# Substitutions in a nanobody against a Rhodobacterales coiled-coil protein

The target is a coiled coil domain-containing protein from Rhodobacterales.

Target sequence: MSERDAYIQKAKAQLDQWNAEIDKLEARAREASADGELAYRETLHDLRGKRDALEQRIEDTHKSGEAAWSDMRAGMDAAWKNLSEALEKAQSRFG

Starting nanobody, numbered sequentially: EVQLAESGGGLVEPGGSLRLSCAASGRIDLILRAGWGRQAPGKQRELVATINTDGSTNYVDSVKGRFTISRDNAKNTVYLQMNSLKPEDTAVYYCNALVFRPLEPRENSWGQGTQVTVSS

All structures, and all verdicts on whether binding rose or fell, were computed rather than measured.

## 1. L32H+L103M

The starting nanobody was the first reference, the design to beat. Its L32 (CDR1) packed against target S84, E85 and E88, and its L103 (CDR3) against target Y7, K10 and A11.

The mutant was flagged for a predicted affinity loss. It had no reliable pose, so neither substitution could be singled out.

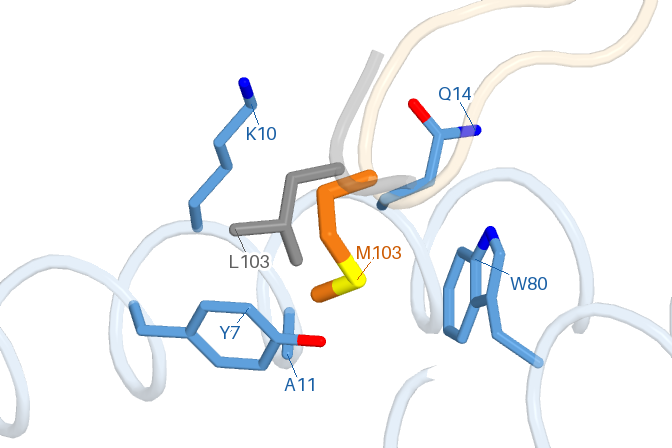
L103M beside target Y7, K10, A11, Q14 and W80, with the old side chain gray, the new one orange and target residues blue. In every panel, a dashed line is a polar contact in that particular model; the text follows the consensus of the predictions, so the two can differ.

## 2. L103G+R106L

Binder L103 lay on the target's Y7 patch. Binder R106 (CDR3) packed on target W18, formed a salt bridge with E88 and hydrogen-bonded to Q91.

Predicted affinity fell, and the pose was uncertain. Glycine has no side chain to pack, and leucine cannot replace arginine's polar bonds, so either loss may have mattered.

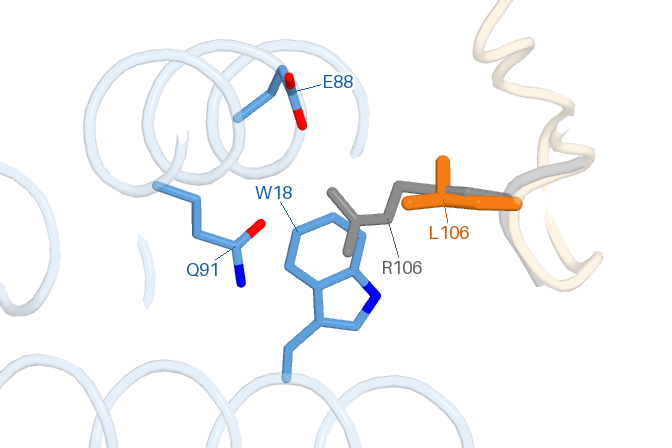
R106L overlaid on the reference pose, near target W18, E88 and Q91.

## 3. N52Q+L98I

Binder N52 (CDR2) only grazed target E88, K89 and S92, while binder L98 (CDR3) packed against E88.

The modelled hold on the target was stronger, and this mutant became the reference. Q52 packed on target K89 and hydrogen-bonded to S92, while I98 kept the E88 contact. Glutamine's extra methylene plausibly brought its amide within reach, though I98 may also have contributed.

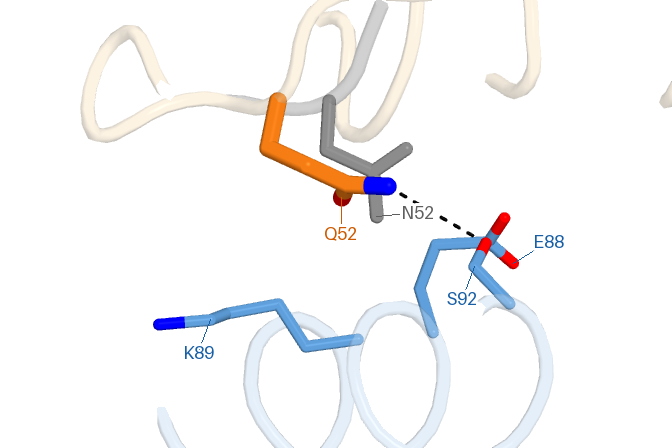
N52Q with target E88, K89 and S92.

## 4. Q52Y+F100N

Binder Q52 contacted target K89 and S92, and binder F100 (CDR3) rested on target W80, K81 and S84.

The pair was computed to be highly unfavorable, with no dependable pose. Asparagine gave up a broad nonpolar face, and tyrosine may have been too bulky for position 52.

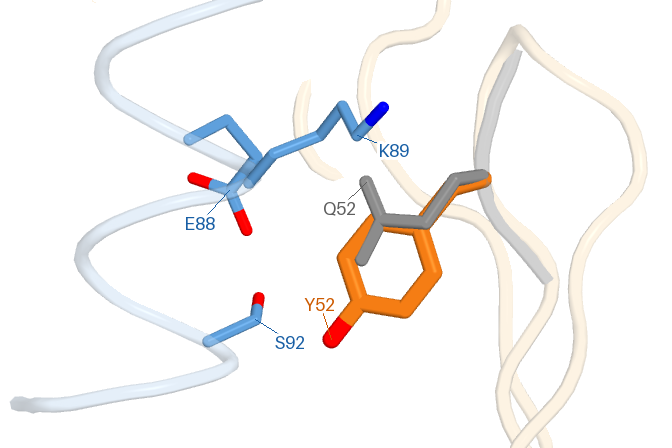
Q52Y overlaid on the reference pose, near target E88, K89 and S92.

## 5. Q52M+F100L

These substitutions again replaced the binder's hydrogen-bond partner for target S92 and its ring against target W80, K81 and S84.

The mutant underperformed the reference in the predictions. M52 packed on target E88 and K89 without the hydrogen bond, and L100 retained only S84. Binder R106 gained a salt bridge to target E21, but that apparently did not make up for the lost amide and ring.

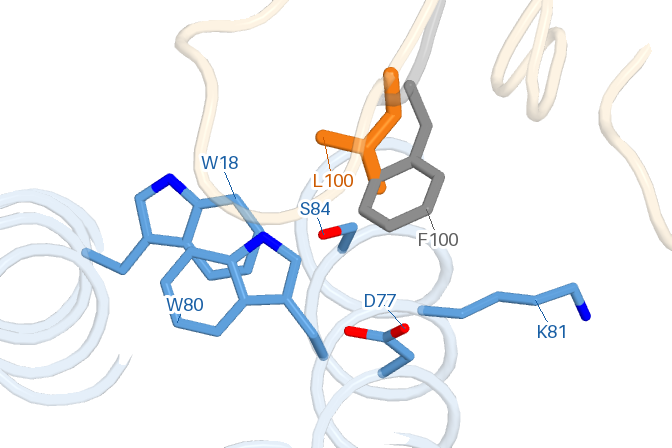
F100L with target W18, D77, W80, K81 and S84.

## 6. L32T+P102K

Binder L32 sat on target S84, E85 and E88, whereas binder P102 (CDR3) hardly reached target D77.

The mutant was expected to fall short of the reference. Yet T32 kept leucine's partners and K102 formed a salt bridge with target D77. Binder F100 and R106 gained target W18 and E21 respectively, while binder Q52 lost its packing on target K89. These contacts did not explain the decline, though exposed salt bridges often add little because water competes for both charges.

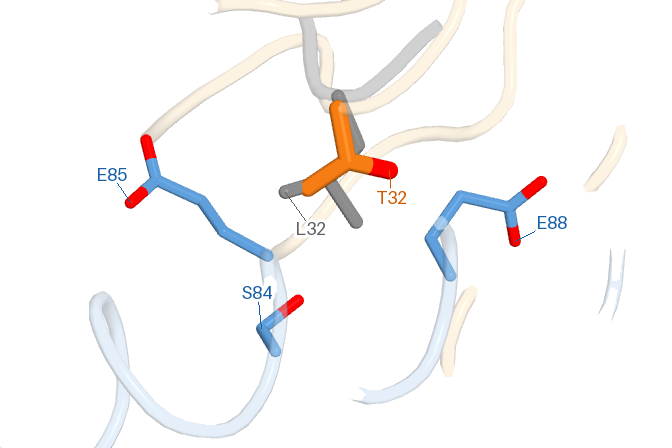
L32T with target S84, E85 and E88.

## 7. L32I+P105M

Binder L32 packed along the target's S84–E88 stretch, and binder P105 (CDR3) brushed target Q14 and Q17.

This mutant drew a flag for a large predicted affinity loss and had no trustworthy pose. Isoleucine branches closer to the backbone than leucine and may have fitted poorly, or removing proline may have loosened the loop.

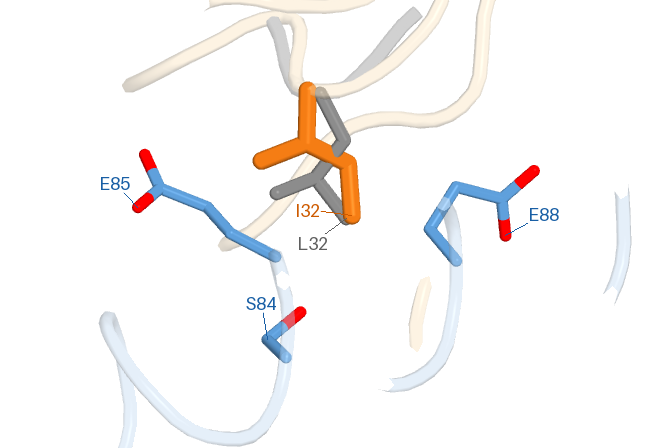
L32I with target S84, E85 and E88.

## 8. L32F+P102G

Binder L32 contacted target S84, E85 and E88, and binder P102 sat at the edge of target D77.

Predicted affinity dropped sharply, and no pose was well supported. Phenylalanine may have crowded the target helix, while glycine probably made CDR3 more flexible.

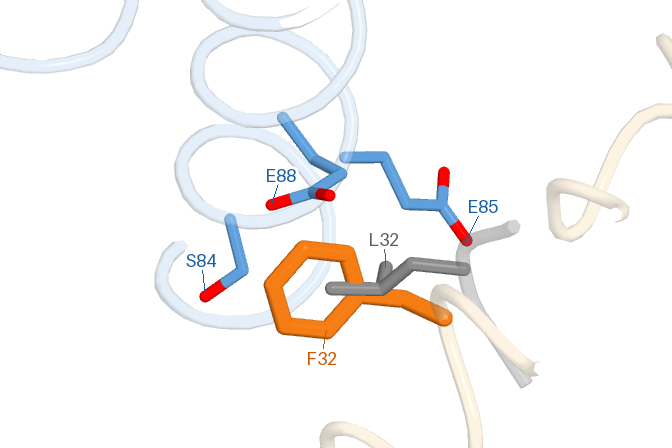
L32F with target S84, E85 and E88.

## 9. L32Y+I98N

Binder L32 and I98 both packed on target E88, with L32 also covering S84 and E85.

The modelled hold was much weaker, and the binder could not be placed reliably. A bulky ring and a small polar amide may have disrupted the nonpolar packing around the stem of target E88.

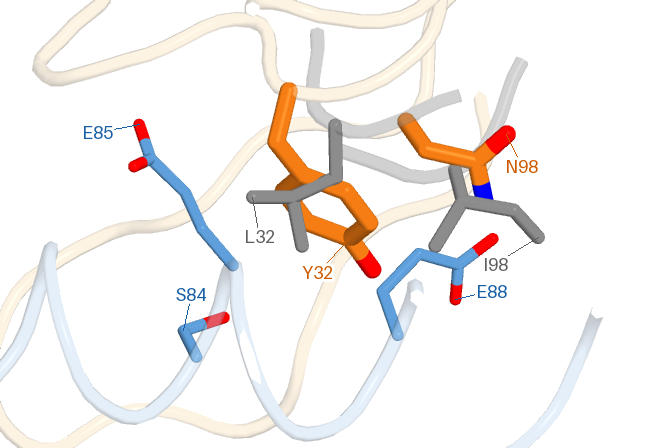
L32Y+I98N with target S84, E85 and E88.

## 10. D54N+P105R

Binder D54 (CDR2) formed a salt bridge with target K89, and binder P105 lightly touched target Q14 and Q17.

The prediction was strongly unfavorable, with the pose unresolved. Asparagine removed the charge that paired with the lysine, and arginine removed proline's backbone restraint. Either could have been responsible.

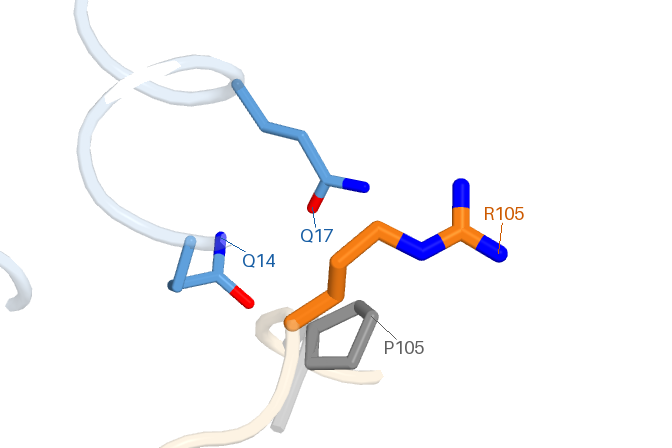
P105R with target Q14 and Q17.

## 11. L30F+D54E

Binder L30 (CDR1) packed against target K81 and E85, and binder D54 paired with target K89.

As modelled, the mutant performed below the reference. F30 kept only target K81, and E54 scarcely met K89. Glutamate preserved the charge but lost the salt bridge, suggesting that aspartate's shorter length suited this spot.

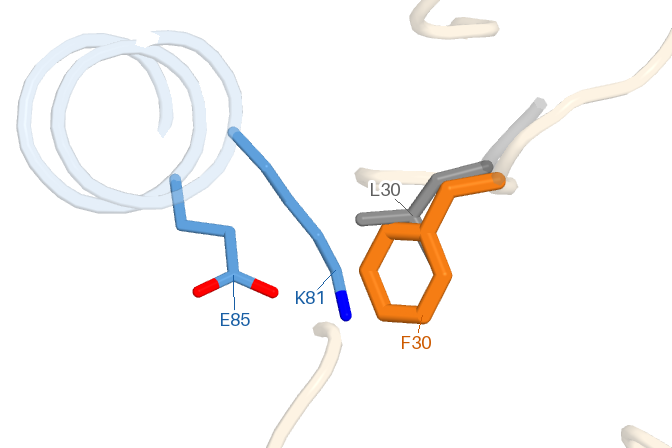
L30F with target K81 and E85.

## 12. L32K+I98L

Binder L32 lay over target S84, E85 and E88, and binder I98, here returned to its starting leucine, also touched E88.

The mutant was expected to fall far short of the reference, and its pose was unreliable. Lysine might seem a match for two glutamates, but position 32 may have needed compact packing more than charge. The reversion at 98 clouded that inference.

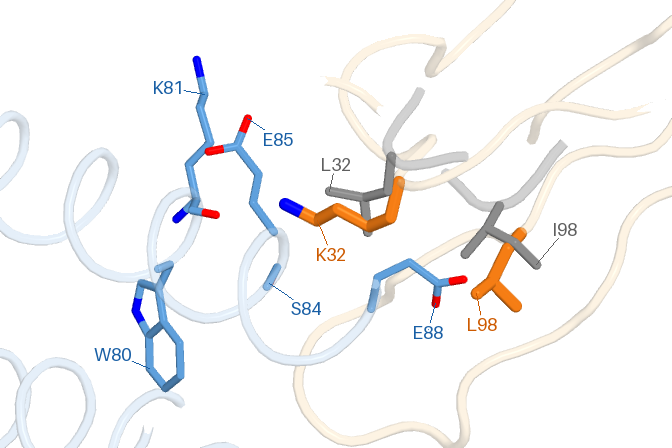
L32K+I98L overlaid on the reference pose, near target W80, K81, S84, E85 and E88.

## 13. Q52D+I98K

Binder Q52 engaged target K89 and S92, and binder I98 leaned on target E88.

The computed flag was for an affinity loss. D52 only skimmed target K89 and S92, while K98 kept the packing on target E88 and added a salt bridge. Binder R33 gained target S92, and binder R106 gained target W18 and E21. The added contacts apparently did not offset the missing hydrogen bond, for which aspartate was probably too short.

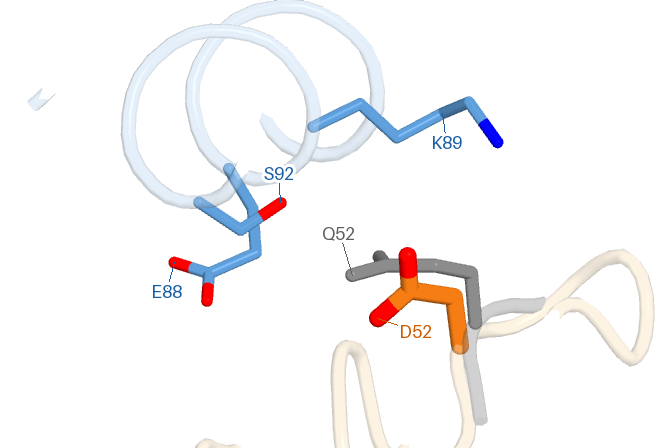
Q52D with target E88, K89 and S92.

## 14. L32G+E104Q

Binder L32 covered target S84, E85 and E88, while binder E104 (CDR3) made only marginal contact with target Q14.

Predicted affinity fell steeply, with no credible pose. Glycine presumably left a gap against the helix, though neutralizing E104 could also have hurt.

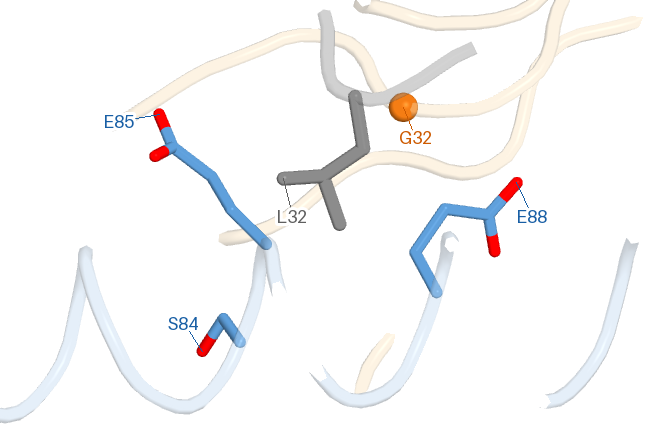
L32G with target S84, E85 and E88.

## 15. L30I+L103P

Binder L30 packed on target K81 and E85, and binder L103 on target Y7, K10, A11 and W80.

The predicted hold on the target was much stronger, and this mutant became the reference. I30 kept only target K81, and P103 kept Y7, K10 and A11. Binder F100 traded target K81 for W18, binder P102 reached target W80, and binder E104 formed a salt bridge with target K10. Binder Q52 and I98 lost their packing on target K89 and E88.

Proline may have stiffened CDR3 in a suitable shape, which neither methionine nor glycine would do, but its effect was not separated from that of I30.

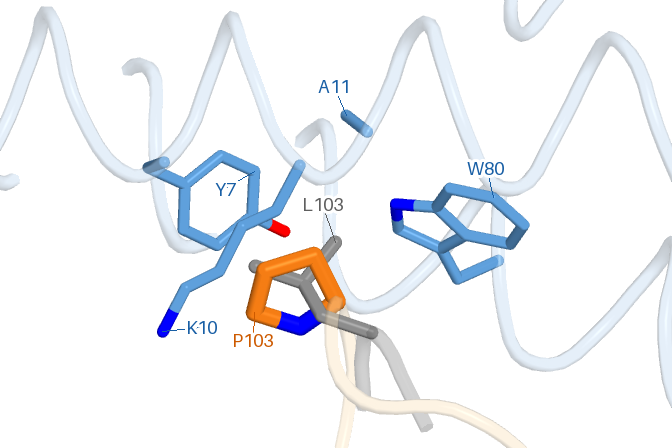
L103P with target Y7, K10, A11 and W80.

## 16. Q52N+R106I

Binder Q52 hydrogen-bonded to target S92, and binder R106 packed on target W18 while pairing with E21.

The combination was predicted to be very unfavorable and gave no reliable pose. Asparagine probably shortened the reach toward target S92. Isoleucine, like leucine earlier, could neither form a salt bridge nor lay a cation against tryptophan.

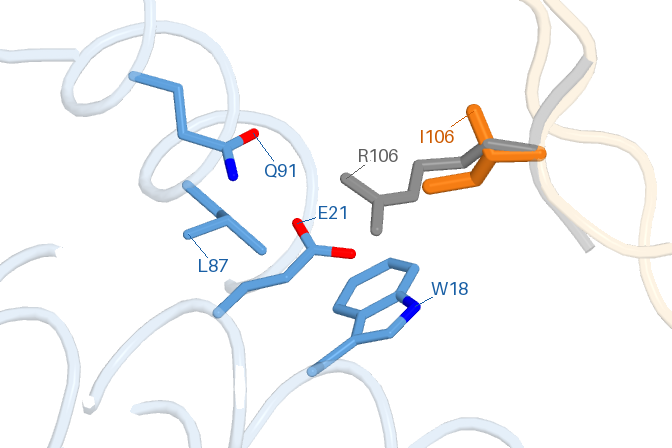
R106I overlaid on the reference pose, near target W18, E21, L87 and Q91.

## The final design

The best design was mutant 15, carrying L30I+N52Q+L98I+L103P. It was predicted to bind far better than the start, with moderate confidence in the interface.

Final sequence: EVQLAESGGGLVEPGGSLRLSCAASGRIDIILRAGWGRQAPGKQRELVATIQTDGSTNYVDSVKGRFTISRDNAKNTVYLQMNSLKPEDTAVYYCNAIVFRPPEPRENSWGQGTQVTVSS

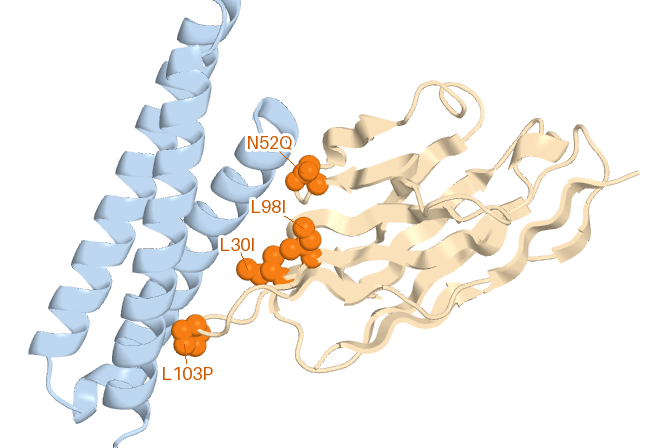
The final complex, with the target pale blue, the binder pale orange and side chains that differ from the start as orange spheres.

## What this target wants

Every mutant carried two substitutions, so preferences at single positions remain inferences.

Along the target's K81–S92 helix, the predictions favored binder L32 on S84, E85 and E88, with binder R33 pairing with E88. They also favored binder Q52 reaching target S92 and binder D54 pairing with target K89. Isoleucines at binder positions 30 and 98 accompanied the gains, although I98 ended without a clear target contact.

In CDR3, the predictions favored an aromatic F100 against target W18, W80 and S84, and R106 against target W18 and E21. They preferred a proline-rich loop, with binder P102 on target W80, P103 on Y7, K10 and A11, and P105 on Q14. Binder E104 complemented target K10, while binder R101 remained near the like-charged target R73, an untested possible liability.

The predictions argued against replacing binder L32 or F100, removing the loop prolines, altering the length or charge of D54, or making position 106 nonpolar. Lysines that added salt bridges did not rescue their mutants, so fit and loop shape appeared to matter more than extra charge pairs.